The binder covers a largely helical surface of the thiol:disulfide interchange protein DsbA from Sutterellaceae, together with a neighbouring loop. Aromatic and aliphatic side chains lie there among positively charged ones. The binder is a 63-residue helical miniprotein. All structures and binding effects here are computed, so however plausible they look, they remain unmeasured predictions.

Target sequence: MQRRTLFSAAFAAAASFSLPALADNFKEGTDYVRLSKPIASRKNNVIKVFSYDCPFCYRYDIGVDPKAIPMIEKMGMTFEPRHLETKGKYGRTASEFFAMCILRDQKAGRSLEAKDSLFKKAKDAVYHAYHRKGERWTKGEAAFIETLTGSTGISADEFAKERKTAAVQNLVNSWKSVYDVAKIQGIPAYVVNGKWLIMTKSIQSIDGFVALIQKLSKM

Starting binder: MALSPGQLDFMRAMLEAMDLNDDNNPEHRQFLSDQFGIDPDSPEWEEFLEDFRAVRAEVLAAR

At the start, binder helix 1 runs along target R59, I62, G63, V64, K67, Q204 and S205. From helix 2, binder F31 rests on target F56, R59 and Y60, while binder Q35 hydrogen-bonds to target Y60 and the nearby loop. Binder E16, D22 and E27 form salt bridges with target K67, R132 and R59, respectively. Each step mutates the current lead and is compared with it.

Relative to the starting design, G6L+D19P makes the predicted interaction much weaker. Binder G6 in helix 1 only grazes target Q204 and S205, and loop residue D19 grazes target R132. The variant has no reliable pose. Leucine may crowd the target loop, or proline may distort the binder's own backbone.

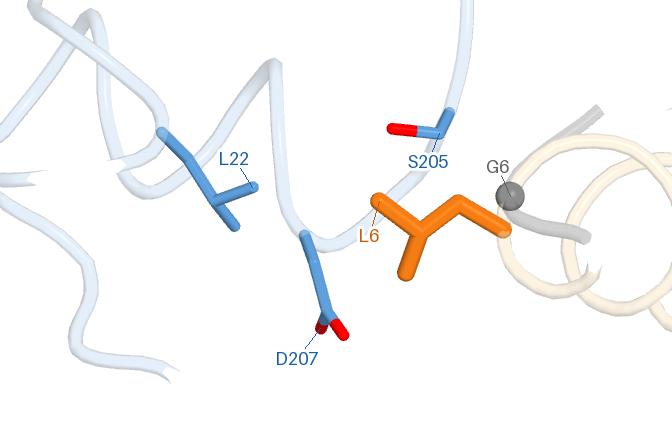
G6L overlaid on the earlier pose near target S205 and D207, with the old side chain gray, the new one orange and target residues blue. In every panel, a dashed line is a polar contact in that particular model; the text follows the consensus of the predictions, so the two can differ.

For this binder, L8M+F36H is predicted to hinder binding severely. Binder L8 in helix 1 has no lasting target contact, and F36 in helix 2 just brushes target Q204. Such slight contacts do not explain why the model can no longer place the binder with confidence.

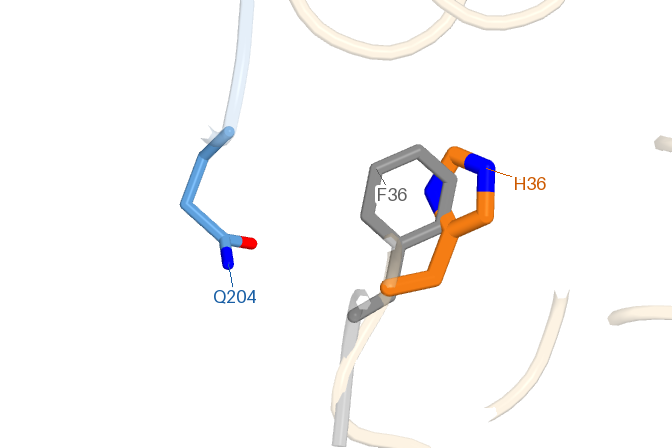
F36H overlaid on the earlier pose beside target Q204.

In the modelled complex, F31D+Q35T is a strongly affinity-reducing change, and no dependable pose emerges. Aspartate removes the binder's ring from target F56, R59 and Y60. Threonine is probably too short for the hydrogen bonds that binder Q35 makes to target Y60, Q204 and the backbone of T200 and I203. Either loss could be responsible.

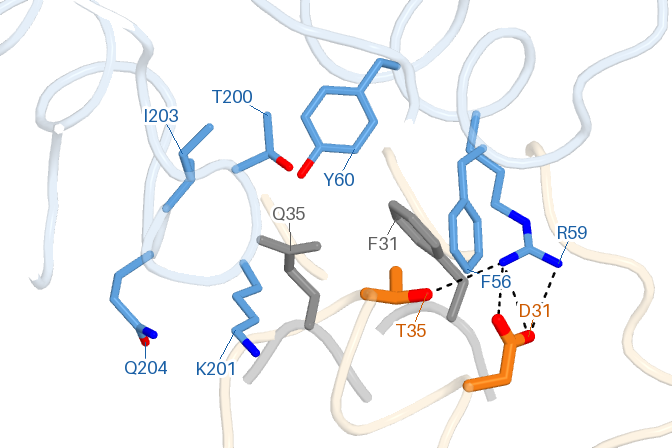
F31D+Q35T with target F56, R59, Y60, T200, I203 and Q204.

Logged L8M+F36E. Predicted affinity: much worsened. A charged side chain replaces the binder phenylalanine near target Q204, and the pose is again uncertain. Binder F36 may support the fold more than the interface, but L8M accompanies both of its replacements and could equally be the cause.

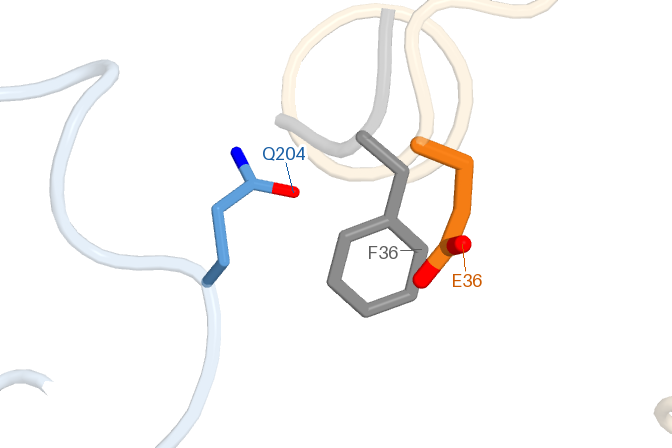
F36E overlaid on the earlier pose beside target Q204.

For A13Q+F31K, computed binding is far lower, with no trustworthy pose. Binder A13 in helix 1 sits against target K67, where glutamine needs more room. Lysine at binder position 31 gives up the aromatic packing and would bring a positive charge toward target R59.

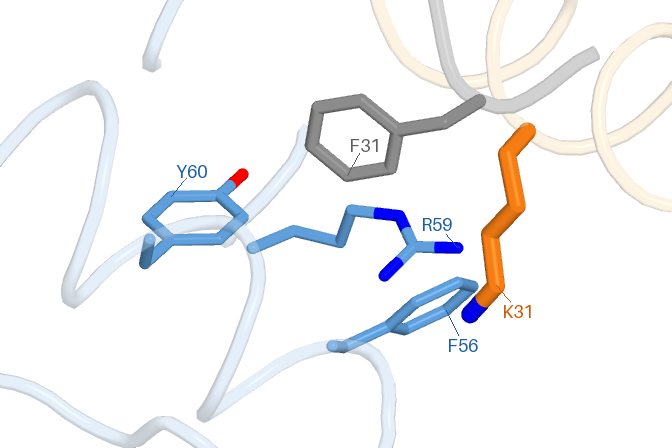
F31K overlaid on the earlier pose with target F56, R59 and Y60.

After A13T+D22L, the expected affinity is far lower, and the binder finds no settled placement. Threonine puts a branched side chain, less suited to a helix, next to target K67. Leucine cannot make the salt bridge that binder D22 forms with target R132. The starting design is still the current lead.

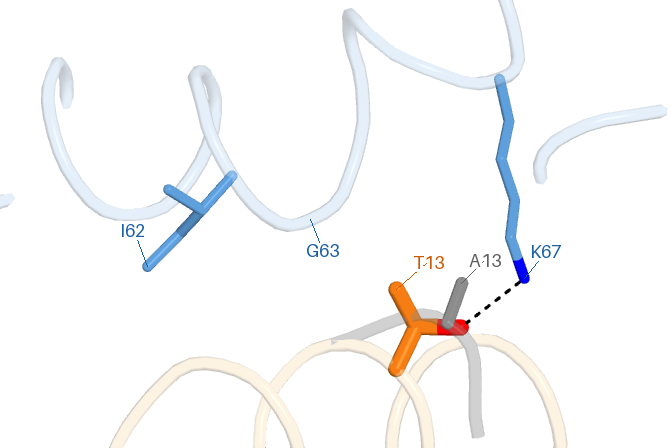
A13T with target I62, G63 and K67.

Relative to the current lead, F10L+M14F makes the predicted interaction stronger. In helix 1, binder F10 lies on target V64, Q204 and S205, whereas L10 lies along target I203, Q204, S205 and I206. Binder M14 touches target R59 and G63, and F14 keeps both while reaching Y60 and V64. Binder Q7 also gains packing on target Q204, and D19 a salt bridge to target R132. Moving the ring one helical turn seems to cover the nonpolar patch better, with leucine making room. The pair is carried forward.

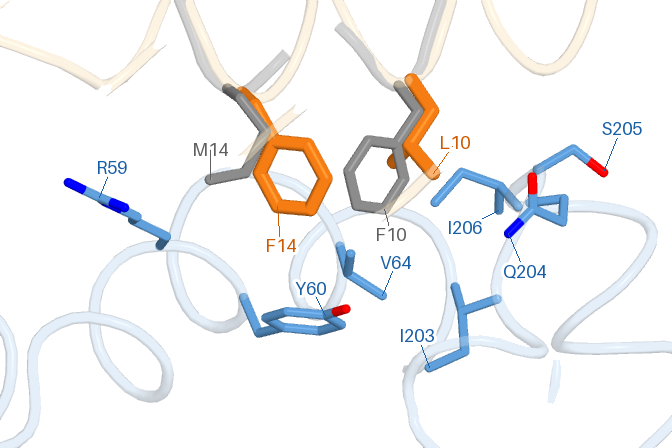
F10L+M14F, with the old binder overlaid on the new pose, among target R59, Y60, V64 and I203 to I206.

For this binder, E27T+Q35K is predicted to hinder binding. Binder T27 in helix 2 hardly reaches target R59, so the salt bridge is gone. Binder K35 still hydrogen-bonds to target Y60 and the backbone of T200 and I203, but the bond to Q204 disappears. Binder L10, F31 and F36 also lose some packing. Removing an acid and adding a base probably both suit this positive surface poorly.

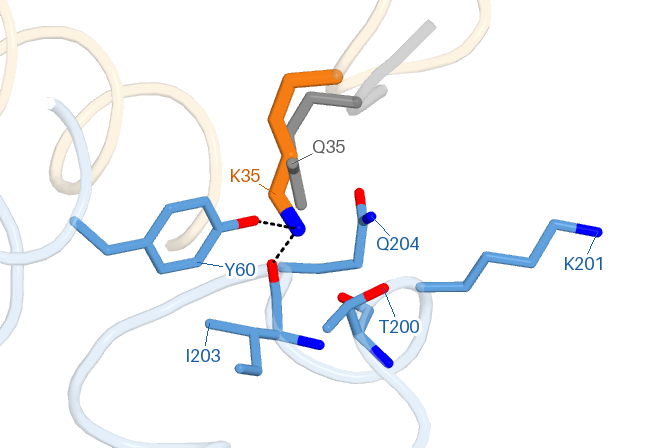
Q35K with target Y60, T200, I203 and Q204.

In the modelled complex, P5Y+M18E is an affinity-enhancing change. Binder position 5 makes no steady target contact with either residue. In the loop after helix 1, binder M18 merely leans on target R59, while E18 forms salt bridges with R59 and R132 and packs against I62. Binder Q35 gains packing on target Y60, though L10, F14 and F31 each give some up. An acid between the arginines is the likelier source of the gain, although it is not tested alone. This becomes the current lead.

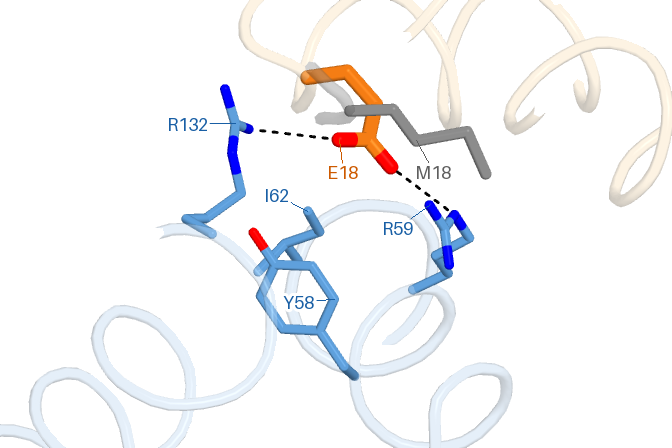
M18E with target Y58, R59, I62 and R132.

Logged E18K+E27R. Predicted affinity: much worsened. Binder K18 forfeits the salt bridges to target R59 and R132 and sets its own positive charge close to R59. Binder R27 loses the glutamate's bridge to R59 and keeps no steady contact. A pose survives, but attraction appears to have turned into repulsion.

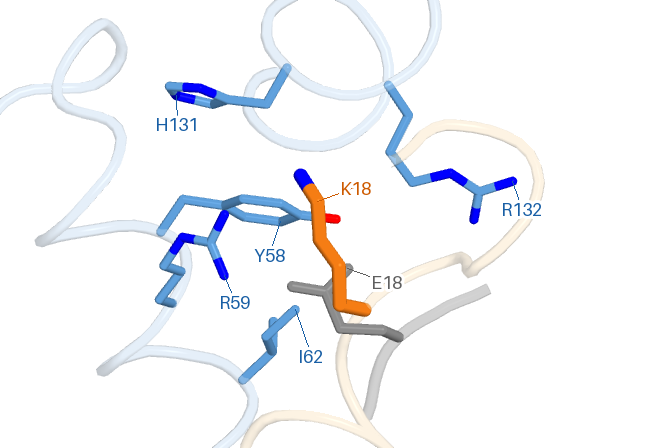
E18K with target Y58, R59, I62 and R132.

For G6P+Q35N, computed binding is far lower, and the pose is unreliable. Proline may strain binder helix 1 where it passes target Q204 and S205. Asparagine keeps the amide of binder Q35 on a shorter arm, which may no longer span target Y60 and the T200 backbone.

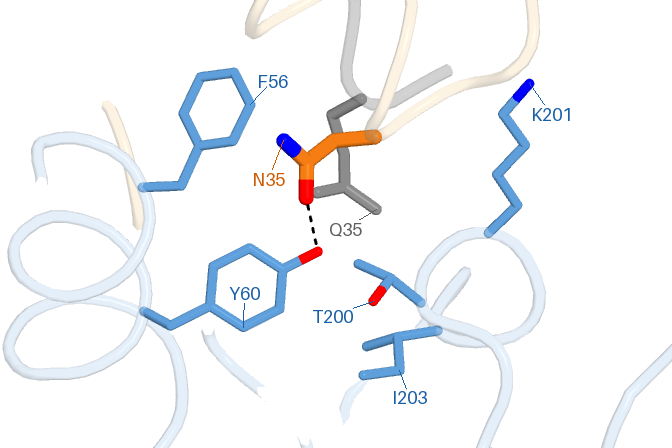
Q35N with target F56, Y60, T200 and I203.

After F14R+F31I, the expected affinity is far lower, with no convincing placement. The binder loses both the F14 ring on target R59, Y60 and V64 and the F31 ring on target F56 and R59. Arginine would bring like charge to R59, and isoleucine, though hydrophobic, offers no flat face.

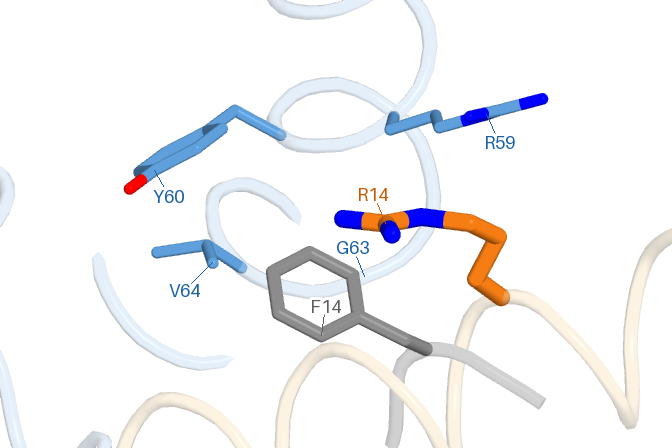
F14R with target R59, Y60, G63 and V64.

Relative to the current lead, E50R+R63Q makes the predicted interaction stronger. Neither binder position, in helix 3 and at the chain's end, touches the target steadily before or after. Elsewhere, binder H28 gains a hydrogen bond to target R59, and L10 and E18 gain packing on target Q204 and R132, respectively. The binder D19 salt bridge, E27 packing on target R59 and the Q35 bond to target T200 lapse. The contacts give no direct explanation for the gain. Both mutations are kept.

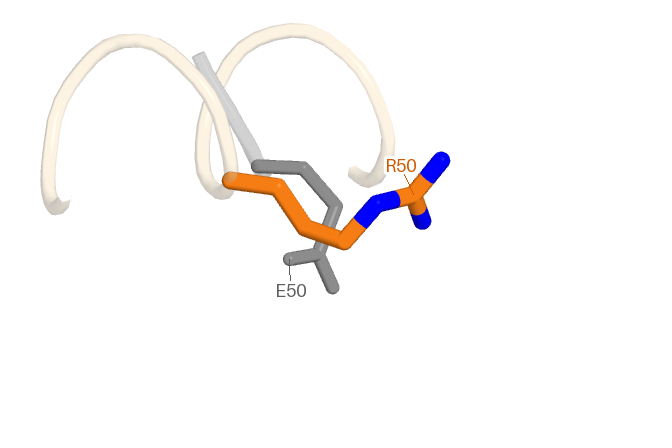
E50R, with no target residue near enough to draw.

For this binder, E18K+F31R is predicted to hinder binding severely, leaving no credible pose. Binder E18 can no longer bridge target R59 and R132, and the F31 ring leaves target F56 and R59. Both replacements are positive and would flank R59, so repulsion probably compounds the lost contacts.

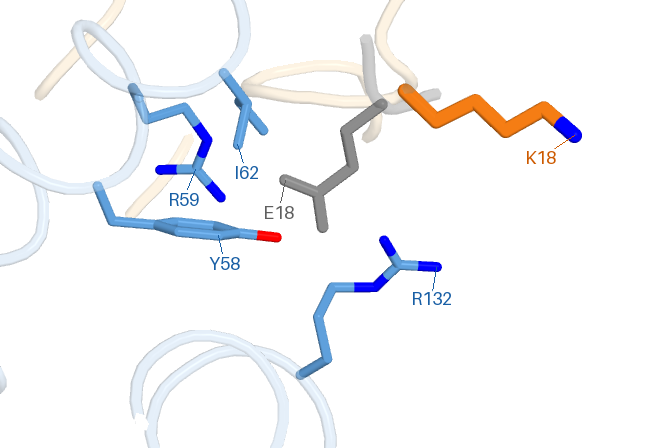
E18K overlaid on the earlier pose with target Y58, R59, I62 and R132.

In the modelled complex, A13S+D34E is an affinity-enhancing change. Binder S13 keeps alanine's packing on target K67 and adds hydrogen bonds to K67 and the G63 backbone. Position 34 in binder helix 2 rests on target F56 with either acid. Binder F14 regains target G63, while Q35 loses packing on target F56. Serine may supply a hydroxyl where glutamine and threonine are too bulky, though each is tested with a different partner mutation. The pair joins the current lead.

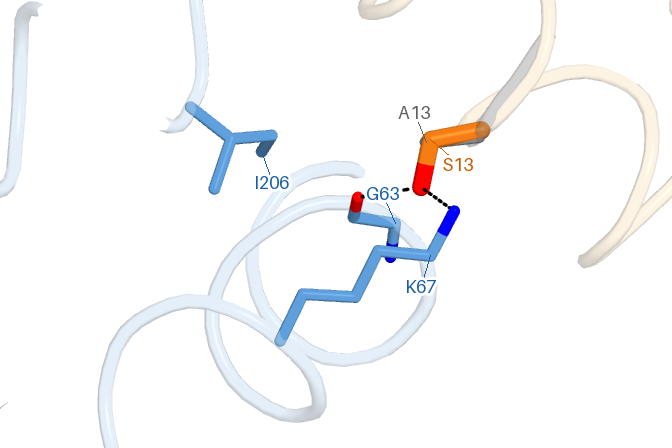
A13S with target G63, K67 and I206.

Logged H28Q+F31N. Predicted affinity: worsened. In helix 2, binder Q28 does not keep the histidine's hydrogen bond to target R59, and N31 still touches R59 but loses F56. Binder E18 also lets go of target Y58, and Q7 loses its backbone bond to target Q204. The drop is milder than with the other F31 replacements, but again suggests that the ring matters.

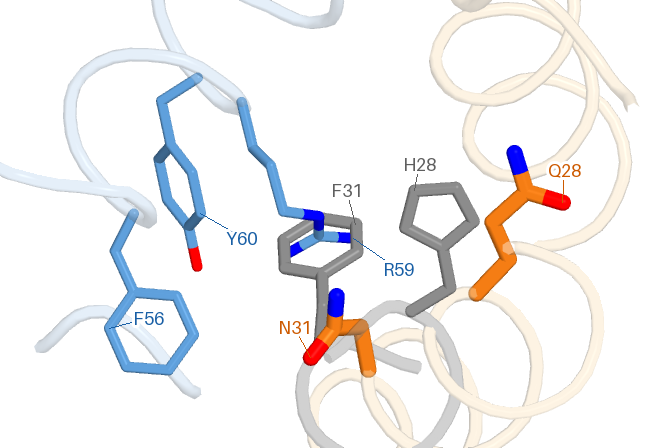
H28Q+F31N with target F56, R59 and Y60.

For M1P+M11L, computed binding is about steady. Neither the binder's first residue nor position 11 in helix 1 has a lasting target contact in either form, and leucine preserves methionine's hydrophobic character. The current lead stays.

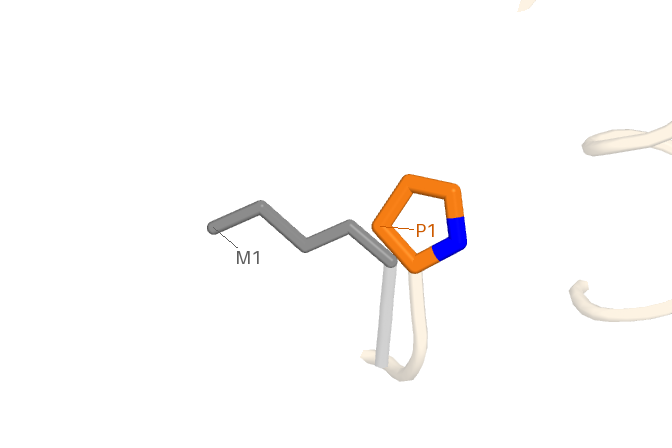
M1P, with no target residue near enough to draw.

After A2F+I38V, the expected affinity is about the same. Both are binder loop positions without steady target contact before or after, so the added ring and the trimmed side chain apparently leave the interface alone. They are not carried forward.

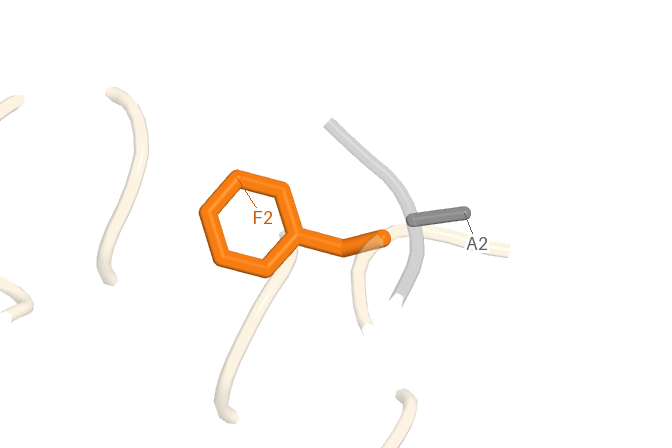
A2F, with no target residue near enough to draw.

The best design overall carries P5Y+F10L+A13S+M14F+M18E+D34E+E50R+R63Q. It is predicted to bind far better than the starting design, with a confidently modelled interface.

Final binder: MALSYGQLDLMRSFLEAEDLNDDNNPEHRQFLSEQFGIDPDSPEWEEFLRDFRAVRAEVLAAQ

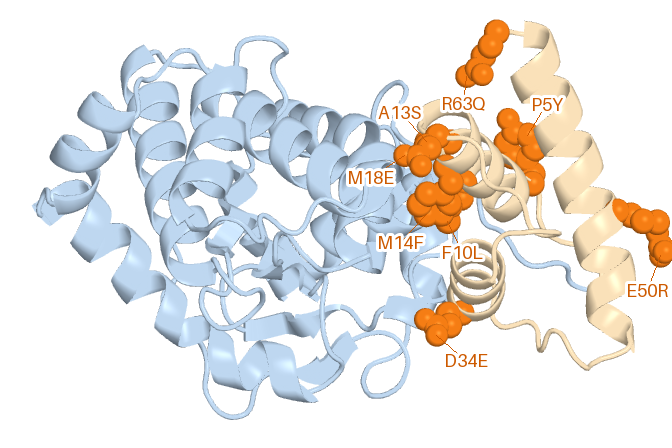
The final complex, with the target pale blue, the binder pale orange and side chains that differ from the start as orange spheres.

The predictions favor a binder that covers this target's nonpolar patch with rings and meets its positive charges with acids. Phenylalanine at binder position 14 covers target R59, Y60, G63 and V64, alongside leucine at 10 against target Q204 and S205. Phenylalanine at binder position 31 covers target F56 and R59. Glutamate at binder position 18 bridges target R59 and R132, and binder E16 pairs with target K67.

Around that core, the models favor well-placed hydrogen bonds: a small serine at binder position 13 for target G63 and K67, histidine at 28 for target R59, and glutamines at 7 for target Q204 and at 35 for target Y60 and the I203–Q204 loop. They disfavor positive charge near target R59, loss of the ring at binder position 14 or 31, shorter side chains at 35 and bulkier ones at 13. Replacing binder G6, F36 or the acid at 27 also calls for caution. Because every step changes a pair of residues, these preferences for individual positions remain inferences.